An antibody approaching this site on a bacterial DUF2622 domain-containing protein faced a mixed chemical problem. A mostly helical surface placed a cluster of aspartates beside a small hydrophobic patch, with lysines nearby. A binder had to compensate the charges it took out of water while also covering the nonpolar groups.

The target sequence was: MASFTTRVVLHNADPDDYTDVLHPAMAKQGFTRTIKGDSGKTYDMPDAEYDFVGDKTRDEVLERAKTATQTTKKEYAIFVTEAVGRCWYGLDTATK

The starting antibody Fv was: VH: EVQLVESGGGLVQPGGSLRLSCAASGYTFDDYGIHWVRQAPGKGLEWIGGIYPSLGDTIFSPKFKGRFTISADTSKNTAYLQMNSLRAEDTAVYYCARKEKYFILAYWGQGTLVTVSS VL: DIQMTQSPSSLSASVGDRVTITCRASSSSSNSYHHWYQQKPGKAPKLLIYSATNLQSGVPSRFSGSRSGTDFTLTISSLQPEDFATYYCQQANVKSREYTFGQGTKVEIK

This is the structural model for those sequences.
């Protein structure tokens, strides 16, 4: 099991392109916009960042993100990091 | 020309169910969200929820979660509002509208009347 | 709960009058959009102003919108006979994706 942080940037896009298209499409590909902390609490990821946990390579995670992002019909950049761990400060607790 | 046409309204008894249709034409159906808004006689507008058809992603006003569901059939360019356990206070004109950028509801259908009466 | 409170609920005015309608959001959010719609009896709402201040294409220039904090204002600089209608403000929150309408303001002939 590996953890990945994926950042997606859409070019020439509005917030609607993220909320209505990108986020649901990324969810269909197994990405989440939340991250679980050590206490079991769930937090909202920073804007444009997604968590992925699975038995996959960075290239496989990248291809899944590209599949999702292409549905926006926007130019884009995607950055995938395989994470040893994540730390944060100031994230909101998820309401889901 | 963008057109949305609601249908399926009518008289229904309390506790009953009804499915409304929103037939869309004049644009690429998969590129835009469809939202449902209702208006009780003499009252204001009330947002129910919406769907992004190609993804099947739905969102609801907390008031309507559980009793109402929204779906779409992309092969028919049609969105649906399924209403269950209807009550007298659900009597309203039901509109569908196409979502635009900036969370605008710019293109609306003519509405279809649902009357819940014993 | 996020609510949009419009005032007044109704008003009477004459052709040529300056009309101002106010909508107050119950909470301030930097991630929200605000719009104004016109609705005539038996018709669907029609967009007038989007993102608080932008005039929709095809809408007469006598309509304008402004924002001060959580207060949103629709102004009709010189009321015309076709402007007697009900007006609604709308908020949409980007994060929650929830849409909220104000209760409406009916503009009637004096």
């Amino acid at each position: 099991m590996a953890s990945f942080t994926t950042r997606v940037v859409l070019h020439n896009a509005d917030p609607d392109d993220y909320t209505d298209v990108l986020h649901p499409a990324m969810a269909k590909q197994g990405f989440t916009r939340t991250i679980k902390g050590d206490s079991g609490k769930t937090y909202d990821m920073p804007d444009a960042e997604y968590d992925f946990v699975g038995d996959k390579t960075r290239d496989e995670v990248l291809e899944r993100a590209k599949t999702a992002t292409q549905t926006t019909k926007k130019e884009y950049a995607i950055f995938v990091t395989e994470a040893v761990g994540r730390c944060w400060y100031g994230l909101d607790t998820a309401t889901k | 020309e963008v057109q949305l046409v609601e249908s399926g309204g009518g008289l229904v008894q309390p506790g009953g169910s009804l499915r409304l249709s929103c037939a869309a034409s004049g644009y690429t159906f998969d590129d835009y969200g469809i939202h449902w808004v209702r208006q009780a006689p003499g009252k204001g507008l009330e947002w129910i929820g919406g769907i992004y058809p190609s993804l099947g992603d739905t969102i609801f006003s907390p008031k309507f979660k559980g009793r109402f569901t929204i779906s779409a059939d992309t092969s028919k360019n049609t969105a649906y509002l399924q209403m269950n356990s209807l009550r007298a206070e659900d009597t309203a004109v039901y509109y569908c509208a196409r979502k635009e950028k900036y969370f605008i509801l710019a293109y609306w259908g003519q509405g279809t009347l649902v009357t819940v009466s014993s | 709960d996020i609510q949009m409170t419009q005032s007044p609920s109704s008003l009477s005015a004459s052709v040529g009058d300056r009309v101002t309608i106010t909508c107050r959001a119950s909470s301030s959010s930097s991630n929200s959009y605000h719009h104004w719609y016109q609705q005539k009896p038996g018709k669907a709402p029609k967009l007038l102003i989007y993102s608080a201040t932008n005039l929709q294409s095809g809408v007469p220039s006598r309509f304008s919108g402004s924002r001060s904090g959580t207060d949103f204002t629709l102004t009709i600089s010189s009321l015309q006979p076709e402007d007697f209608a009900t007006y609604y403000c709308q908020q949409a929150n980007v994060k929650s994706r929830e849409y909220t309408f104000g209760q409406g303001t009916k503009v009637e002939i004096k």

All structures and binding changes here were computed, not measured in the lab. Antibody residues carry H: or L: for the heavy or light chain, target residues have no prefix, and numbering is sequential along each chain.

At the start, H:K99, H:K101 and L:R97 paired with the acidic cluster of D14, D16 and D20. CDR-H2 covered the patch formed by V21, P24 and A25, and H:D31 made a salt bridge with K73. Each step was built on and compared with the reference, the best design up to that point.

Step 1 tried H:D57V in CDR-H2, and computed binding went down sharply. The aspartate had rested against P24. Valine might seem a natural partner for a proline ring, but the variant could not be placed reliably on the target, leaving the cause unclear.

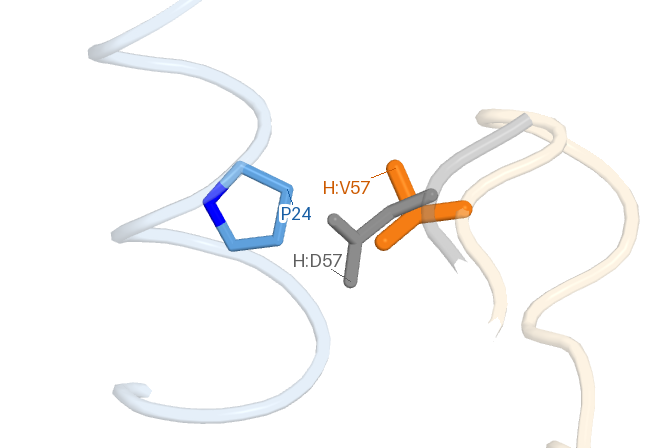
H:D57V is shown near P24, with the old side chain gray, the new one orange and target residues blue. Throughout, dashed lines are the polar contacts of just the one model drawn; the discussion ignores those that don't recur across predictions.

Step 2 combined H:Y102W+L:R97K, and predicted affinity decreased greatly. In CDR-H3, the tyrosine had touched D14 while its backbone hydrogen-bonded to D16. In CDR-L3, the arginine had lain against T19 and paired with D20. No dependable structure emerged, and the effects of the larger ring and the altered cation could not be separated.

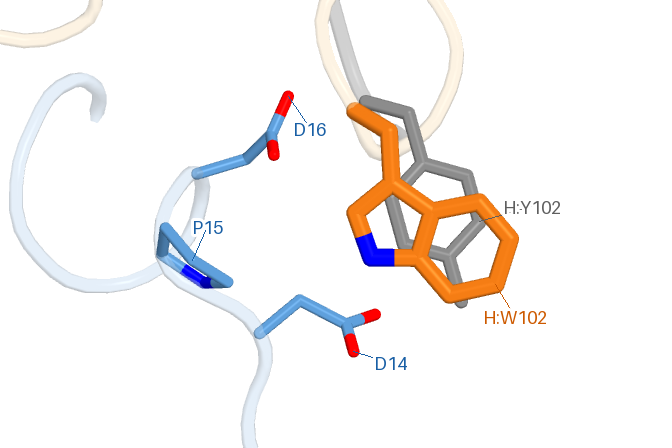
H:Y102W is shown with target residues D14, P15 and D16.

In step 3, L:Y33I was predicted to bind more weakly. This CDR-L1 tyrosine had only grazed P15, and the isoleucine's contacts were uncertain. So light a touch hardly explained the loss, although the ring may have supported neighboring loops.

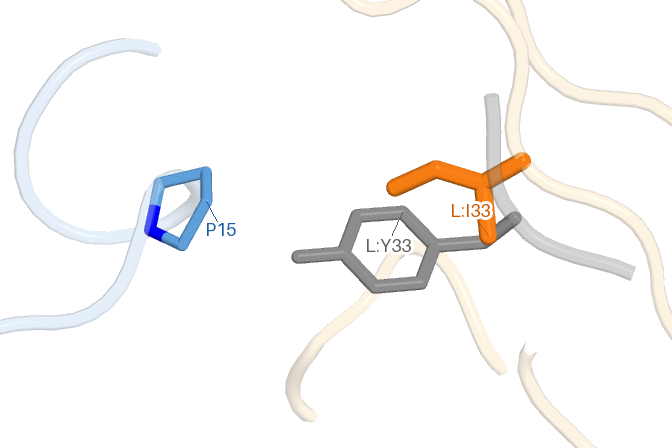
L:Y33I appears beside the target's P15.

Step 4, H:Y52L+H:D57L, was predicted to destabilize the complex severely. The original CDR-H2 residues had covered V21 and P24, respectively. Leucines suited that nonpolar surface in principle, but the binding arrangement became uncertain, and this step alone could not assign the loss to either swap.

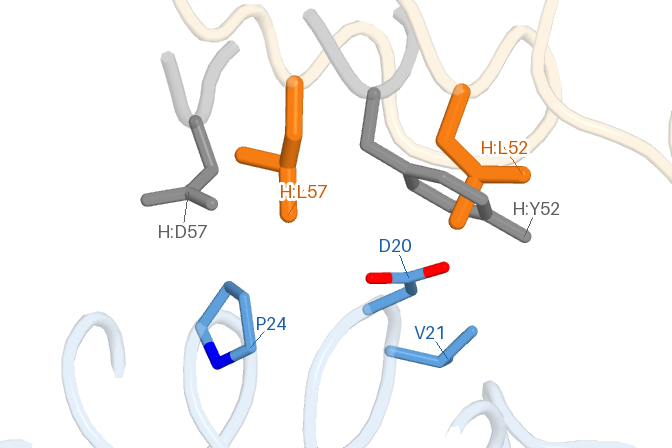
H:Y52L+H:D57L is shown with D20, V21 and P24.

With H:K101W in step 5, computed binding fell steeply. The CDR-H3 lysine had formed a salt bridge with D14 while sitting near the like-charged K74. The variant had no trustworthy placement. Losing the charge pair, or adding a bulky ring, probably outweighed any relief from repulsion.

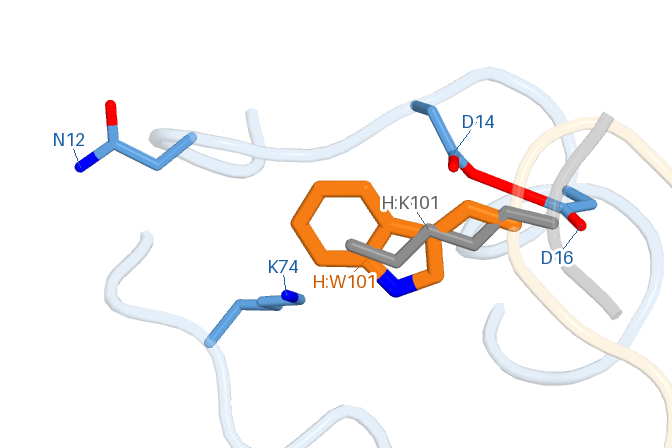
H:K101W appears among N12, D14, D16 and K74.

Step 6 made H:Y52L alone, and predicted affinity increased. Tyrosine had pressed against V21, whereas leucine only brushed D20 and V21, and a salt bridge from L:K95 to D92 disappeared. These contacts did not explain the gain, though a smaller side chain may have eased the fit. The swap entered the reference, and its result pointed to H:D57L, alone or in combination, as the trouble in step 4.

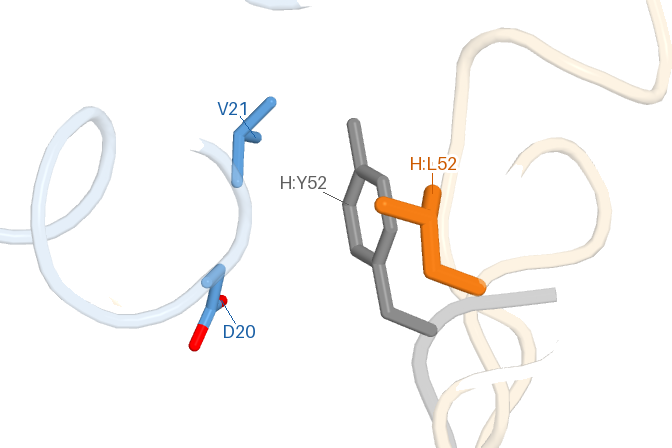
H:Y52L is shown beside D20 and V21.

Step 7 introduced H:L55D, which was predicted to bind far more weakly. This CDR-H2 leucine had spanned V21, P24 and A25, with a backbone hydrogen bond to K28. The new contacts could not be established, but a short, charged side chain was probably a poor cover for the hydrophobic patch.

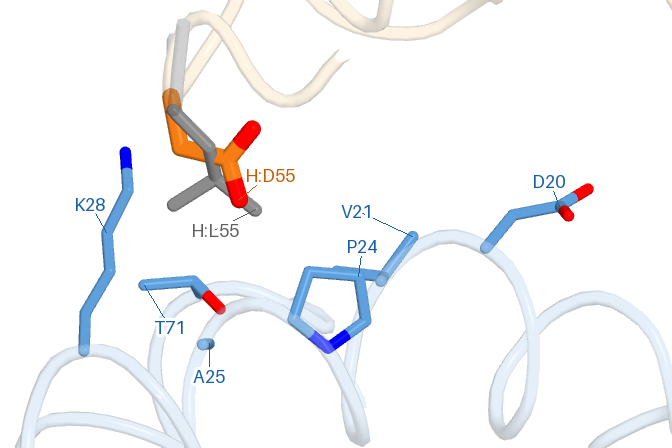
H:L55D appears with D20, V21, P24, A25, K28 and T71.

After H:F103S in step 8, computed binding went down markedly. The CDR-H3 phenylalanine had lain against D16, and the serine variant gave no reliable complex. Serine presumably could not fill the space left by the ring.

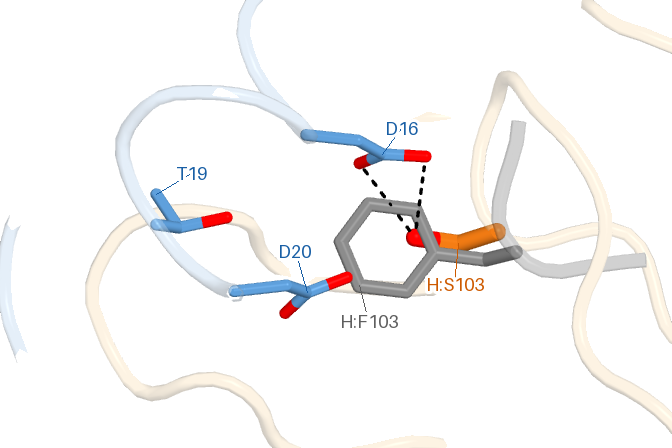
H:F103S is shown with D16, T19 and D20.

Step 9, H:Y102V, was predicted to stabilize the complex and was carried forward. Like tyrosine, valine touched D14 and hydrogen-bonded through its backbone to D16, so neither interaction required a ring. The unchanged contacts left the gain unexplained, although a compact, beta-branched residue may have steadied the loop.

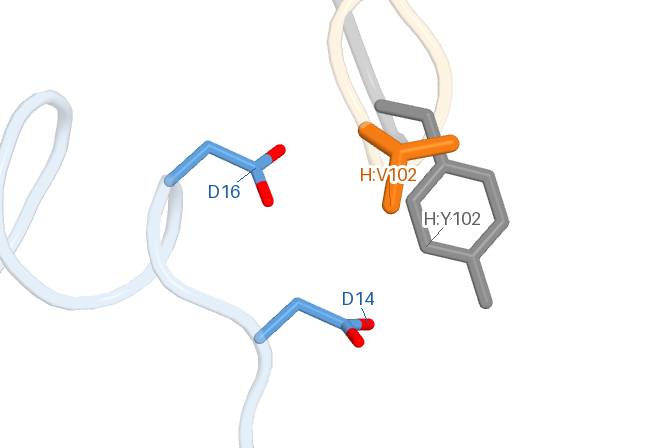
H:Y102V appears next to D14 and D16.

Step 10 paired H:L55W+H:K101S, and predicted affinity decreased sharply. Leucine had covered V21 and A25, and lysine had paired with D14. The variant's position on the target was unresolved. Crowding at the patch, the missing positive charge, or both could have been responsible.

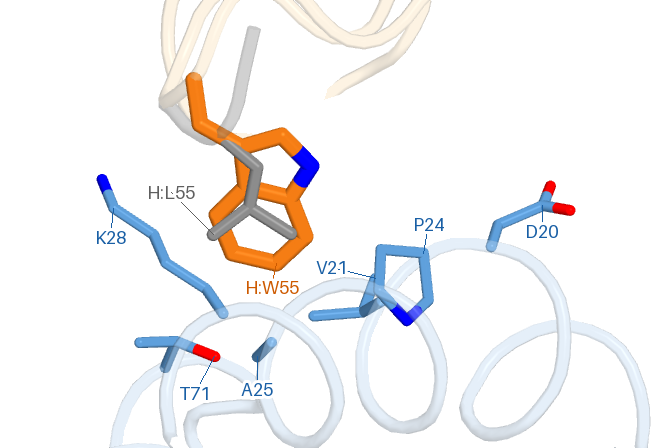
H:L55W is shown with D20, V21, P24, A25, K28 and T71.

In step 11, H:L52I sent computed binding far down. Leucine had been resting on V21 in the reference, but isoleucine met D20 instead. Elsewhere, H:L55 gained contact with P24 and the H:F103 backbone bonded to D16, while L:V94 lost contact with T19. Branching closer to the backbone may have steered nonpolar atoms toward an acid, suggesting that shape mattered even between isomers.

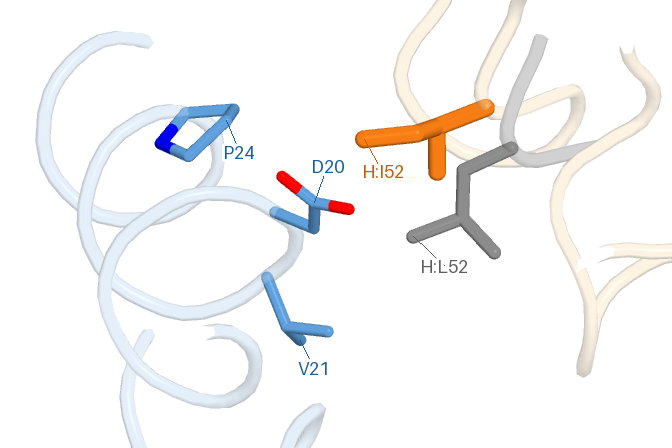
H:L52I appears near D20, V21 and P24.

Step 12 brought H:K101R+H:F103Y, which was predicted to bind more tightly and became the reference. Arginine preserved the salt bridge with D14. Tyrosine kept the ring against D16, reached P15, and hydrogen-bonded to T19 and the backbone of D16. Meanwhile, H:L55 picked up P24 and L:V94 left T19. The added hydroxyl offered a plausible explanation, but neither swap was tested alone.

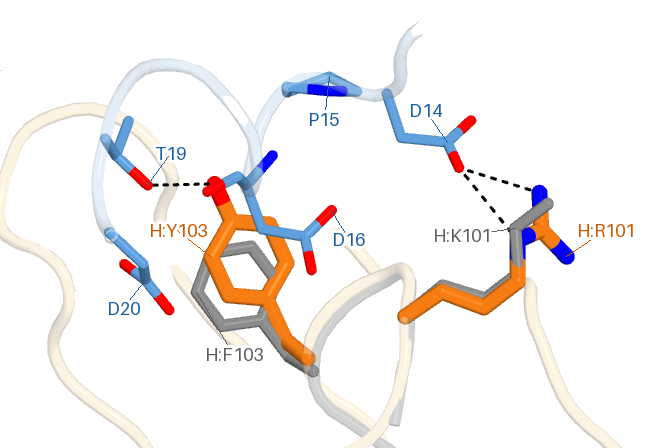
H:K101R+H:F103Y is shown with D14, P15, D16, T19 and D20.

With H:L52M+H:L55E in step 13, predicted affinity decreased. Methionine kept the contact with V21. Glutamate stayed against P24 and A25 and gained a salt bridge and a backbone hydrogen bond with K28, but gave up V21. Packing also lapsed between H:K99 and D16 and between L:R97 and D20. The new charge pair apparently did not repay these losses, though either swap could have caused the decline.

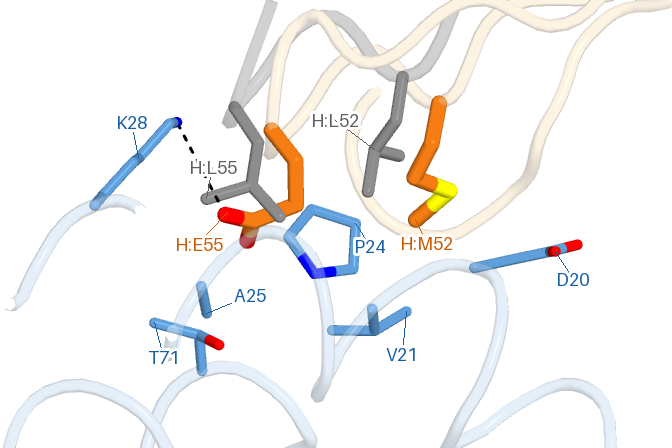
H:L52M+H:L55E appears with D20, V21, P24, A25, K28 and T71.

Step 14 tried H:K99R in CDR-H3, and it was predicted to destabilize the complex greatly. Lysine and arginine both lay against D16 and D20 and formed salt bridges with them, so the contacts offered no explanation. The broader guanidinium group may have fitted less well between the acids.

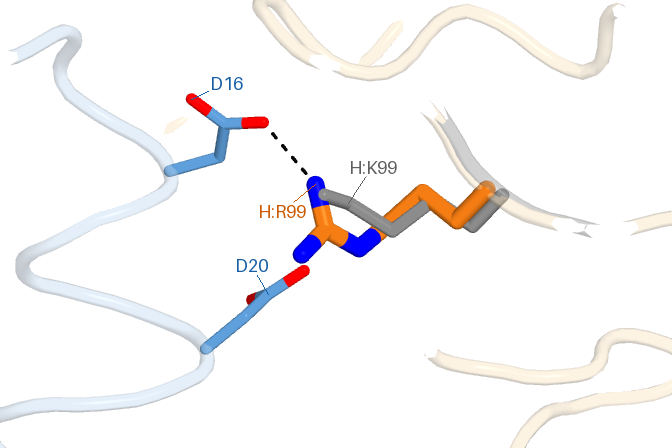
H:K99R is shown with D16 and D20.

Step 15 repeated H:D57V on the current reference, and computed binding went down. Valine sat against P24 just as aspartate had. Together with steps 1 and 4, this suggested that aspartate supplied something beyond packing, perhaps favorable electrostatics or support for the loop's shape.

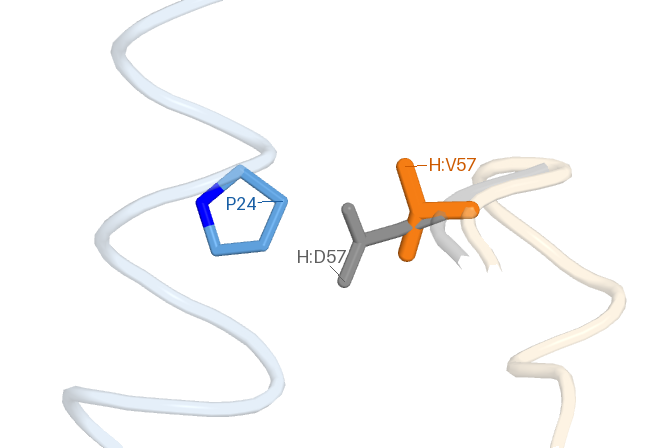
H:D57V appears beside P24.

Step 16, H:S54L, left predicted affinity essentially unchanged. The CDR-H2 serine had skimmed K28, and leucine merely skimmed T71, as might be expected at the rim of an interface. The swap was not kept.

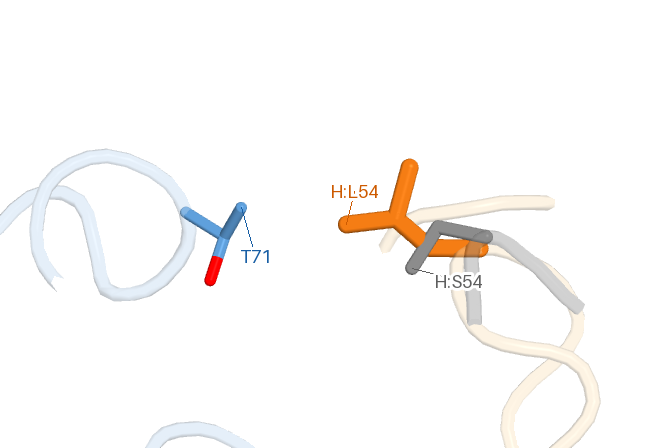
H:S54L is shown near T71.

In step 17, L:R97Y was predicted to bind much more weakly. Arginine had nestled against T19 and D20, hydrogen-bonding to the backbone of the former and forming a salt bridge with the latter. The variant could not be positioned with confidence, but a neutral ring probably could not reproduce that network.

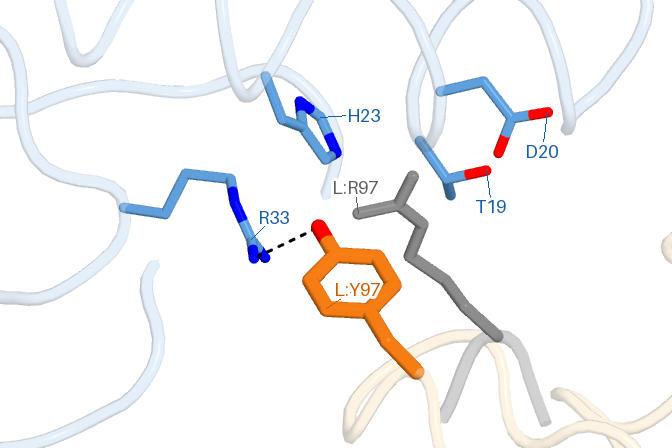
L:R97Y appears with T19, D20, H23 and R33.

The best design overall was the reference from step 12, carrying H:Y52L+H:K101R+H:Y102V+H:F103Y. It was predicted to bind far more tightly than the start, with a confidently modelled interface.

Its sequence was: VH: EVQLVESGGGLVQPGGSLRLSCAASGYTFDDYGIHWVRQAPGKGLEWIGGILPSLGDTIFSPKFKGRFTISADTSKNTAYLQMNSLRAEDTAVYYCARKERVYILAYWGQGTLVTVSS VL: DIQMTQSPSSLSASVGDRVTITCRASSSSSNSYHHWYQQKPGKAPKLLIYSATNLQSGVPSRFSGSRSGTDFTLTISSLQPEDFATYYCQQANVKSREYTFGQGTKVEIK

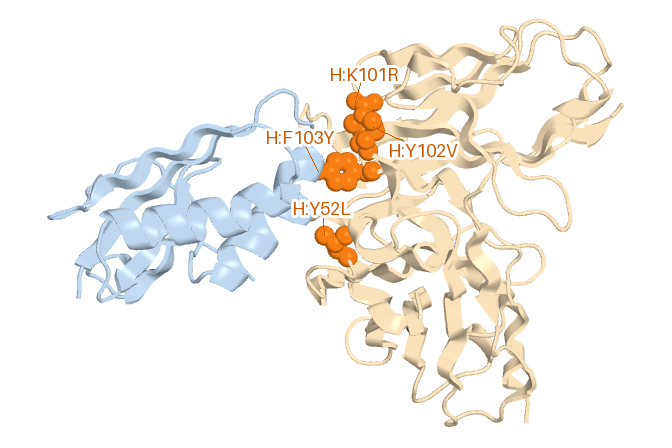
The final complex is shown with the target pale blue, the binder pale orange and the side chains that differ from the start as orange spheres.

Against the target's acidic cluster, the predictions favored positive charges of particular shapes: lysine at H:99 for D16 and D20, arginine at L:97 for T19 and D20, and arginine or lysine at H:101 for D14. Beside these, they favored a compact valine at H:102, whose backbone bonded to D16, and an aromatic ring at H:103, best as tyrosine alongside H:R101. Over the hydrophobic patch, they preferred leucines at H:52 and H:55, with aspartate retained at H:57. L:Y33 and L:V94 met P15 and H:D31 paired with K73, though of these only the tyrosine was tested.

The predictions argued against removing the positive charges facing the acids, shrinking H:103 to serine, trading the L:33 ring for isoleucine, putting an acid at H:55 or making H:57 hydrophobic. Even the conservative swaps H:K99R and H:L52I were costly in computed binding, so the site appeared to need the shape of a side chain matched as closely as its chemistry.